Designing an antibody Fv against a Terrabacteria cyclase

A loop proline was the landmark of this site on a cyclase from the Terrabacteria group: both chains of the starting antibody packed against its ring, with a helix and several strands nearby.

Target sequence: MATMFVKHTVNDYASWKRVYDDFAQYRKENGVTGASVHRDAADPNTLVVTHQFGSLSQAQAFANSEELKSTMEKAGVSGPPEIWFTEDVESTPY

Starting Fv: VH: QVQLVQSGAEVKKPGASVKVSCKAFGYTFINNTIHWVRQAPGQGLEWVGWIHLNVILDNYAQKFQGRVTMTRDTSISTAYMELSRLRSDDTAVYYCARFVQGLGGAEIWGQGTMVTVSS VL: DIQMTQSPSSVSASVGDRVTIACRASESIGKYLNWYQQRPGKAPQLLIYAASNLQSGVPSRFSGSGSGTDFTLTINSLQPEDFATYYCQQTRGWSYTFGGGTKLEIK

This is the structural model for those sequences.
Amino acid sequence: MATMFVKHTVNDYASWKRVYDDFAQYRKENGVTGASVHRDAADPNTLVVTHQFGSLSQAQAFANSEELKSTMEKAGVSGPPEIWFTEDVESTPY
Amino acid sequence: QVQLVQSGAEVKKPGASVKVSCKAFGYTFINNTIHWVRQAPGQGLEWVGWIHLNVILDNYAQKFQGRVTMTRDTSISTAYMELSRLRSDDTAVYYCARFVQGLGGAEIWGQGTMVTVSS
Amino acid sequence: DIQMTQSPSSVSASVGDRVTIACRASESIGKYLNWYQQRPGKAPQLLIYAASNLQSGVPSRFSGSGSGTDFTLTINSLQPEDFATYYCQQTRGWSYTFGGGTKLEIK
């Protein structure tokens, strides 16, 4: 299992969130099995977003899709994102 | 130390293409984007575009759309800019630079590559 | 595309002077503005990012201010090494436009 991490700044959080939420069906259809959204504590328009996938190749295909690129532009992402991929090791609820 | 080293000077005829390389040394190459910026002799800086090093994502300035292609080869930590259908006003020093994402700027610059277009 | 207008295009000043350089964006860019210094024959160097943050290693006589459309670079107590060309750059959105530059010359 793999996680895609995305860090980017947005012009307006509420506007970004509406576009992000509208994209939910596309995420499900393209292998996303879980997601989290985080706002930087010092700059709340800087976001870290995670998407979980069954495989690294699904994550890379999603990250390279034209649909994601156009959605980031529509959502008001304010420049090129930082994107990296990890293999999942553990997640521990307490 | 992160360092960007560019390929050597090029002399081209009008109508030709040029491909400039930018090789990263030091830490990880795949960190974010490489930007290309040019400067004609005696002129200001002009942003050409950027390429993402981790995914298939790029963006070019409108005046270069259709003439510029940016690529990368992560196995040798190298980014490329190719400019086609060269004109004499493409004569410039071409820089690559690494930008810190978000509210950051270009902290690391290549040494520049002089491209001369003349008959 | 966001246009960046710098003024003045050149300025003559003496060592010890205070110099102010202006940059205006054609639309609001928030704080997404950088300042660079370029000495002749050299690559540009980042001075200020996010309108007002000093890059590591940059002397405190440099400062930046502004947000939205109007931005200022200030050099207090000008030194001999400060005679160079200065560029602003917007980084809002997906394209990163530069201003036309301001050449700072010794009087």

All structures and mutation effects here were computed, not measured. HC and LC mark the binder's heavy and light chains, unprefixed residues belong to the target, and numbering runs sequentially along each chain.

Initially, HC Thr33, HC Trp50 and LC Tyr96 surrounded that proline, Pro80. CDR-H2 hydrogen-bonded to the backbone of Pro81 and Ile83, while LC Trp94 in CDR-L3 lay across Met72, Glu73, Val77, Gly79 and Pro81.

1. HC H52F/Q101F with LC T91H/W94R was predicted to be a far worse binder than the start. No reliable pose emerged. Plausibly, phenylalanine could not replace the HC His52 hydrogen bond to Pro81, and arginine suited the partly greasy patch under LC Trp94 poorly.

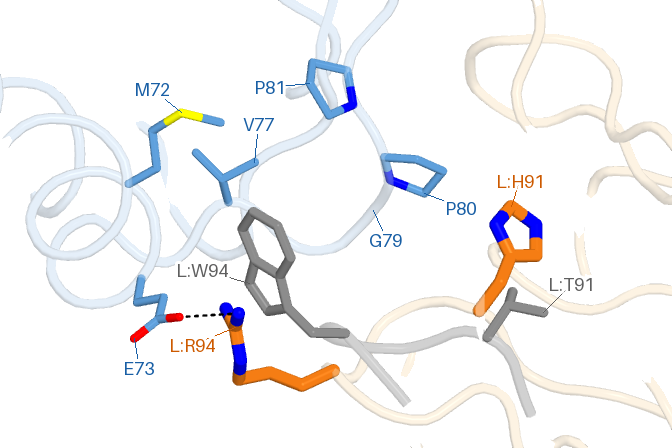
LC W94R/T91H near Met72, Val77 and Pro80, with old side chains gray, new ones orange and target residues blue. These views use one predicted model apiece and draw its polar contacts as dashes; the text goes by what most predictions agree on, which may be fewer bonds.

2. The HC D58S/G102A, LC G93A/W94Y candidate showed poorer predicted binding than the start. Its placement was also uncertain. Of the replaced residues, only LC Trp94 had made substantial contact, including a hydrogen bond to the Val77 backbone, making its loss the likeliest cause.

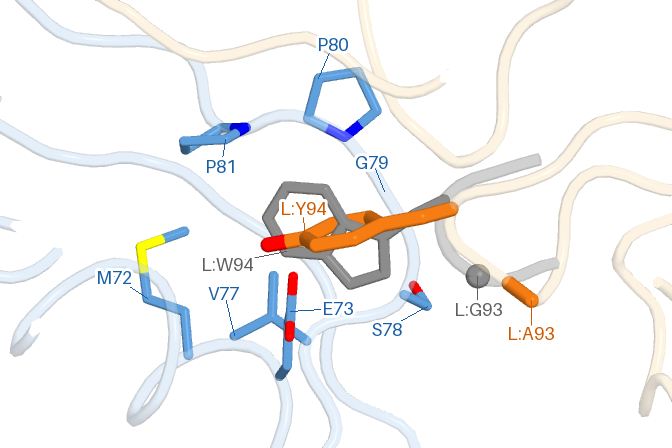
LC W94Y/G93A beside Met72, Glu73 and the Val77 to Pro81 loop.

3. The computed verdict on HC F99W with LC Y32K/T91H was improved binding, and it became the current lead. The mutated residues explained little: HC Trp99 and LC His91 had no consistent target contact, and LC Lys32 only grazed Thr9, as tyrosine had, and Ser78. Elsewhere, HC Asn31 gained packing against Glu82 and Trp84, perhaps through a change in loop shape.

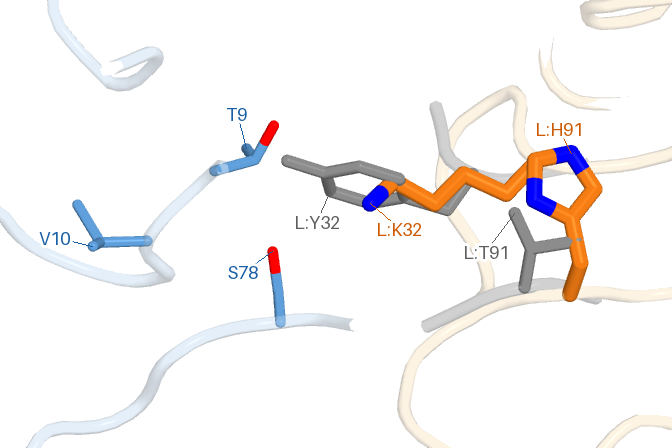
LC Y32K/T91H near Thr9, Val10 and Ser78.

4. HC N31M/W50L with LC W94M was modelled as a worse binder than the current lead. The pose moved. HC Met31 met Phe85 instead of Glu82 through Trp84, and LC Met94 reached only Ser78 and Gly79. Hydrogen bonds from these positions to the Ile83 and Val77 backbones disappeared, possibly loosening both sides of the site.

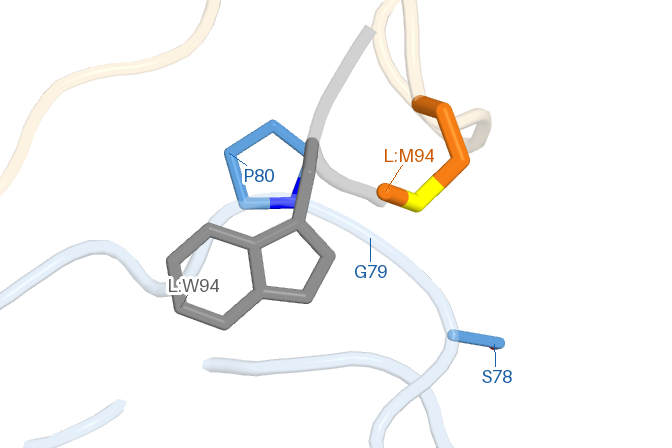
LC W94M by Ser78, Gly79 and Pro80, with the old binder overlaid on the new pose.

5. The HC T33V/H52T, LC K32Q candidate showed poorer predicted binding. HC Val33 still touched Pro80, and LC Gln32 gained a hydrogen bond to Ser78. However, the short HC Thr52 lost histidine's bond to Pro81 and scarcely reached either proline, which may have outweighed that gain.

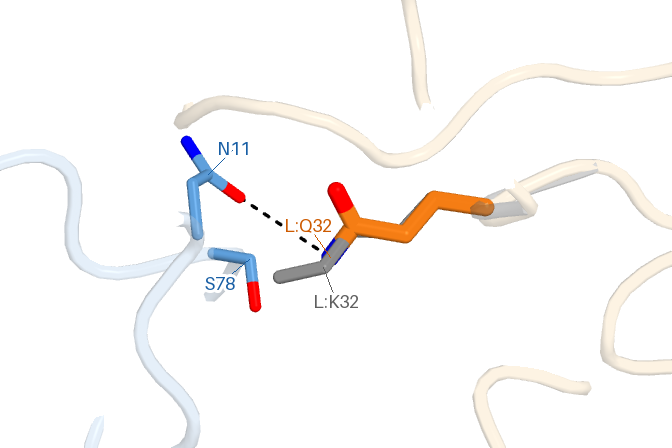
LC K32Q by Asn11 and Ser78, with the old binder overlaid on the new pose.

6. For HC V100S/Q101V with LC W94F, the computed verdict was improved binding, and all three mutations were kept. In CDR-H3, HC Val101 gave up glutamine's hydrogen bond to Pro80 but added Lys7, His8 and Pro81 to its Glu82 contact. LC Phe94 likewise traded the Val77 hydrogen bond for packing against helix residues Lys69, Met72 and Glu73. Either nonpolar fit could have helped; HC Ser100 stayed clear of the target.

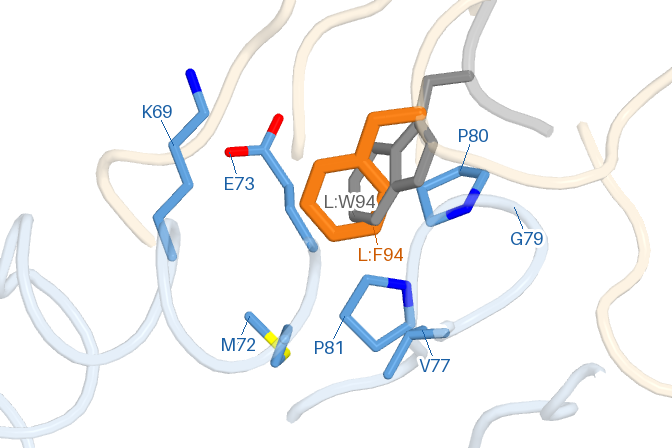
LC W94F among Lys69, Met72, Glu73 and Val77.

7. HC I30T/I56D/L57M with LC Y96F was predicted to be a far better binder and became the current lead. Direct contacts changed surprisingly little: HC Thr30 brushed Ile83, HC Asp56 kept Asn64, HC Met57 kept Lys69 and Pro81 but not Met72, and LC Phe96 stayed on Gly79 and Pro80. CDR-H2 may have seated better, since HC Asn54 reached Phe85, HC Val55 reached Ala63, and HC Asn59 hydrogen-bonded to Lys69.

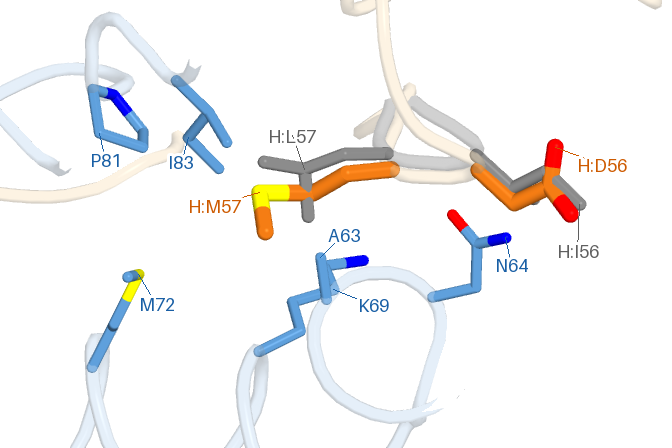
HC L57M/I56D near Asn64, Lys69 and Pro81.

8. The HC N31I/D58I, LC F94Y candidate showed far poorer predicted binding. Both HC positions kept their backbone hydrogen bonds, though HC Ile31 left Trp84. LC Tyr94 lost Lys69 and Met72, suggesting that its added hydroxyl fitted badly against the helix. The HC Asn59 bond to Lys69 also went.

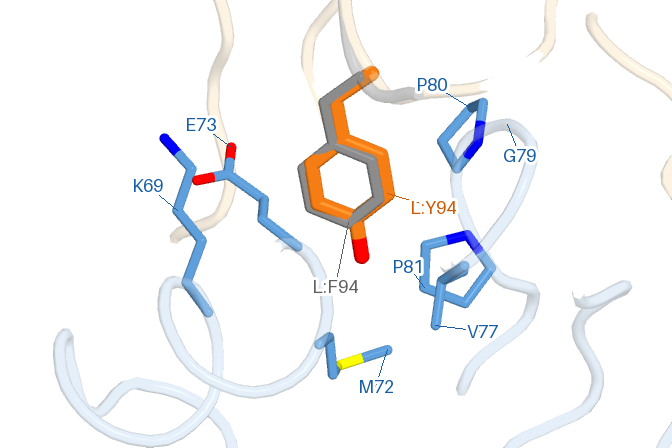
LC F94Y near Lys69, Met72, Glu73 and Pro80.

9. The verdict on HC N31M/H35V/M57D was worsened binding in the model. HC Asp57 formed a salt bridge with Lys69 but gave up Pro81, HC Val35 lost histidine's contact with Pro80, and HC Met31 lost the backbone pairing with Ile83. The charge pair apparently did not repay those losses.

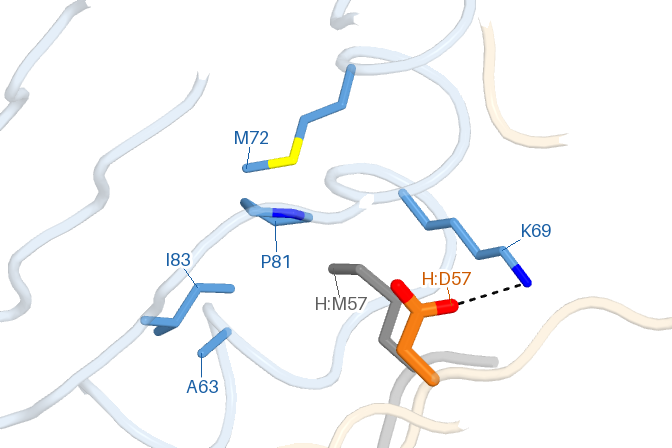
HC M57D near Lys69, Met72 and Pro81.

10. HC N31V/H52L/V101F was predicted to be a roughly neutral change, so the current lead stayed. HC Val31 and HC Leu52 lost their hydrogen bonds to Ile83 and Pro81, yet the leucine packed against Pro81, and HC Phe101 held Lys7, His8 and Glu82 while exchanging Pro81 for Thr46. Packing seemingly could stand in for those bonds.

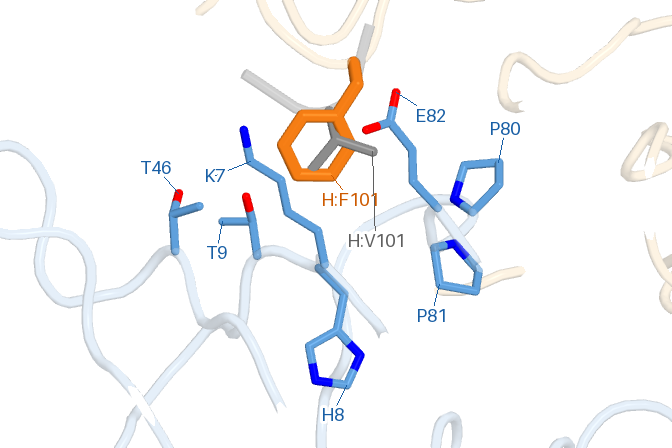
HC V101F among Lys7, His8, Thr46 and Glu82.

11. The HC N31I, LC G93W/F94H candidate showed much poorer computed binding. LC Trp93 kept the backbone bond to Gly79 and added Gly76, but LC His94 retained only Glu73 from phenylalanine's broad footprint. The smaller, polar ring probably suited Met72 and Val77 poorly. HC Ile31 also lost the Ile83 pairing.

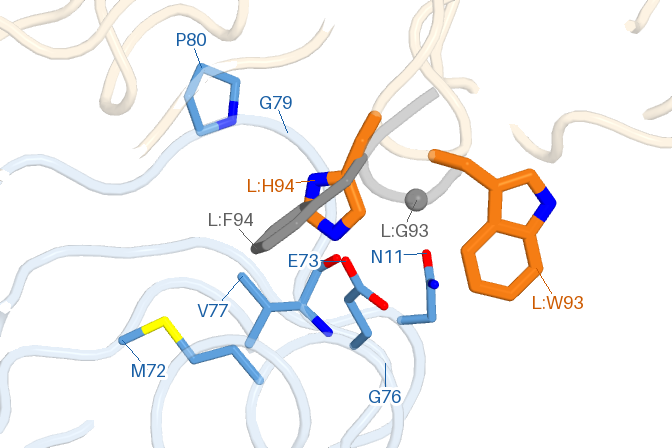
LC F94H/G93W near Met72, Glu73, Gly76 and Gly79.

12. For HC V101H with LC K32Y/R92Y/F94W, the predicted verdict was greatly worsened binding. LC Tyr32 and LC Tyr92 hydrogen-bonded to Val10 and Asn11, respectively. Against that, HC His101 kept only Glu82, LC Trp94 left Val77, and CDR-H2 lost its gains from candidate 7, which likely mattered more.

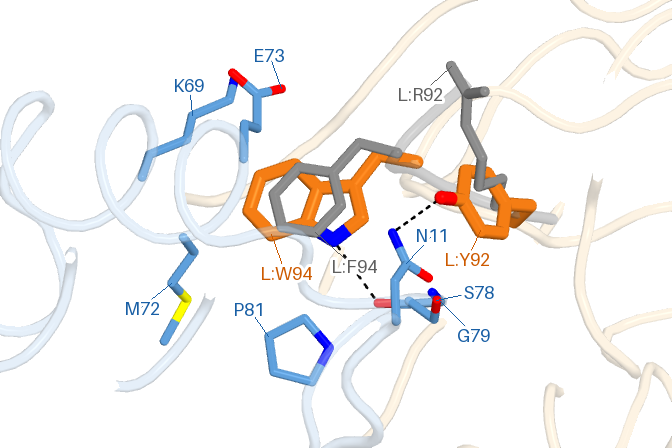
LC F94W/R92Y near Asn11, Lys69, Met72 and Gly79.

13. HC H52L/V55N with LC F94R/F96R was modelled as a far worse binder. There was no trustworthy pose to inspect. The arginines put charge where phenylalanines had covered Met72, Val77 and Pro80, and HC Asn55 put polarity where valine had met Ala63, Ile83 and Phe85, all plausible penalties.

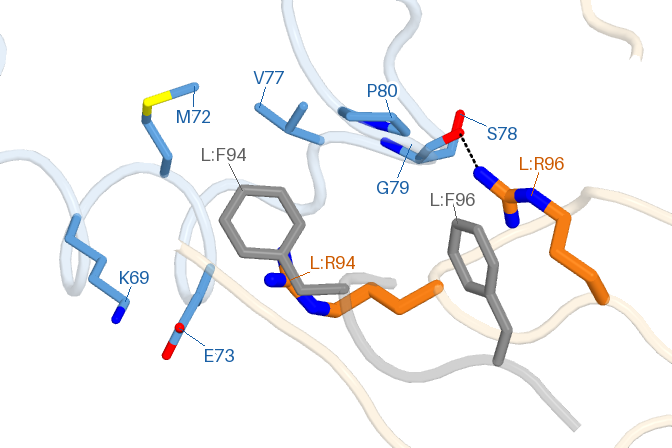
LC F94R/F96R near Met72, Val77 and Pro80.

14. The HC V55F/V101W, LC R92S candidate showed far poorer predicted binding. HC Phe55 lost Ala63, HC Trp101 kept only Glu82, and LC Ser92 lost the backbone bond to Asn11. HC His35 also left Pro80, and HC Asn31 and HC His52 lost contacts with Ile83, as though the added bulk had disturbed the fit.

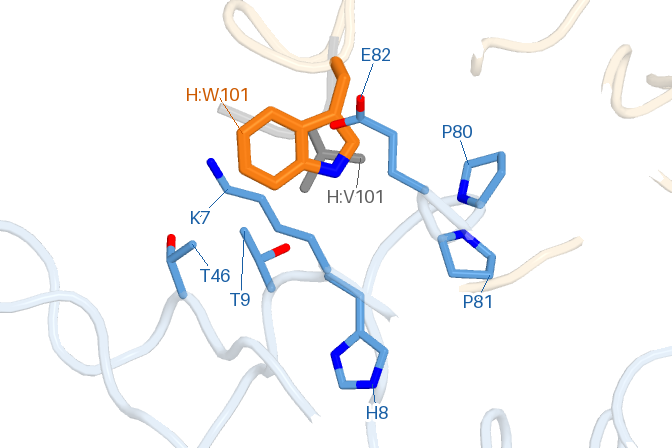
HC V101W near Lys7, His8, Pro81 and Glu82.

15. The computed verdict on HC N31I/V55I/D56F was worsened binding. HC Ile55 and HC Phe56 kept their predecessors' partners, while HC Ile31 exchanged the Ile83 bond for packing against Glu82. Candidate 10 had tolerated losing that bond, so the contacts did not clearly explain this result.

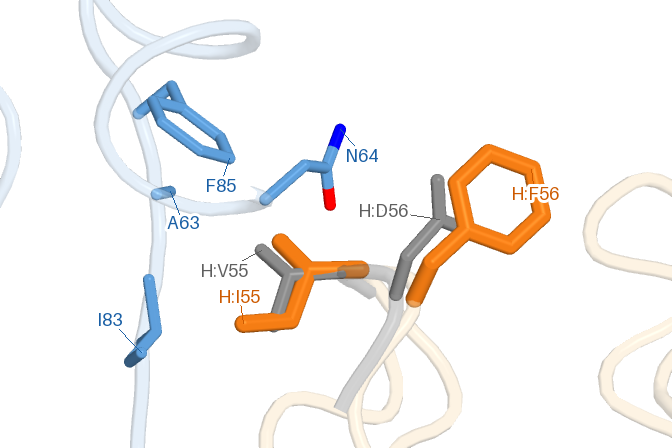
HC V55I/D56F beside Ala63, Asn64, Ile83 and Phe85.

16. The HC V101Q, LC N53R/F94W candidate showed far poorer modelled binding. It reversed two mutations from candidate 6, while LC Arg53 stayed off the target. LC Trp94 packed broadly and hydrogen-bonded to Val77 and Gly79, but HC Gln101 reached only Glu82, and CDR-H1 lost contacts with Pro80, Ile83 and Trp84. That pointed toward the HC side without isolating a cause.

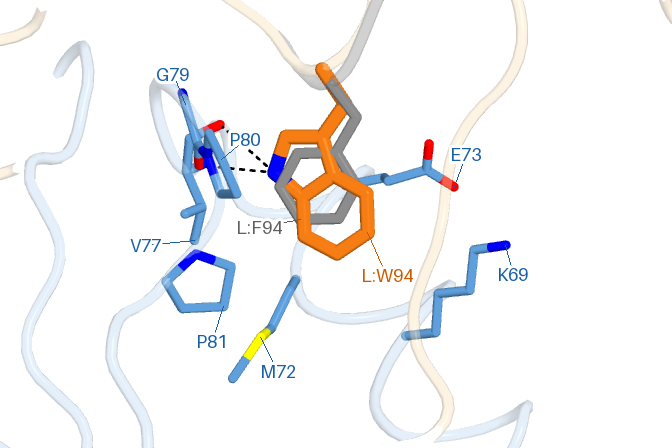
LC F94W among Lys69, Met72, Val77 and Gly79.

The best design was candidate 7, predicted to bind far better than the start, with a confidently modelled interface. It carried HC I30T/I56D/L57M/F99W/V100S/Q101V and LC Y32K/T91H/W94F/Y96F.

Final Fv: VH: QVQLVQSGAEVKKPGASVKVSCKAFGYTFTNNTIHWVRQAPGQGLEWVGWIHLNVDMDNYAQKFQGRVTMTRDTSISTAYMELSRLRSDDTAVYYCARWSVGLGGAEIWGQGTMVTVSS VL: DIQMTQSPSSVSASVGDRVTIACRASESIGKKLNWYQQRPGKAPQLLIYAASNLQSGVPSRFSGSGSGTDFTLTINSLQPEDFATYYCQQHRGFSFTFGGGTKLEIK

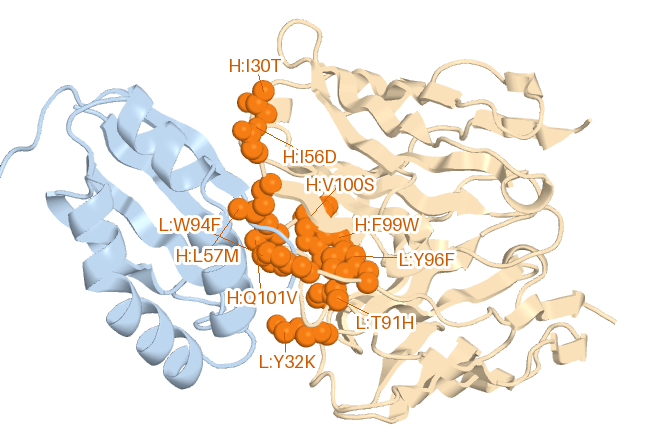
The final complex, with the target pale blue, the binder pale orange and side chains that differ from the start as orange spheres.

As for what this target wants, the predictions favored close packing around its prolines, although grouped mutations left each individual preference an inference. Pro80 was enclosed by HC Thr33, HC His35, HC Trp50, HC Trp99 and LC Phe96. The preferred design put a plain phenyl ring at LC 94, bridging helix and loop, and a nonpolar residue at HC 101 that reached Lys7 and His8: valine, with phenylalanine apparently tolerated.

In CDR-H2, the predictions favored a side chain at HC 52 long enough to reach Pro81, compact HC Val55 against Ala63, Ile83 and Phe85, HC Asp56 by Asn64, and HC Met57 across Lys69 and Pro81. Hydrogen bonds from HC Asn31 and HC Asn54 to Ile83, HC Asn59 to Lys69, and LC Gly93 to Gly79 completed the interface. They disfavored candidates with charged, polar or larger replacements for LC Phe94, with glutamine, histidine or tryptophan at HC 101, or with a new salt bridge gained at the expense of proline packing.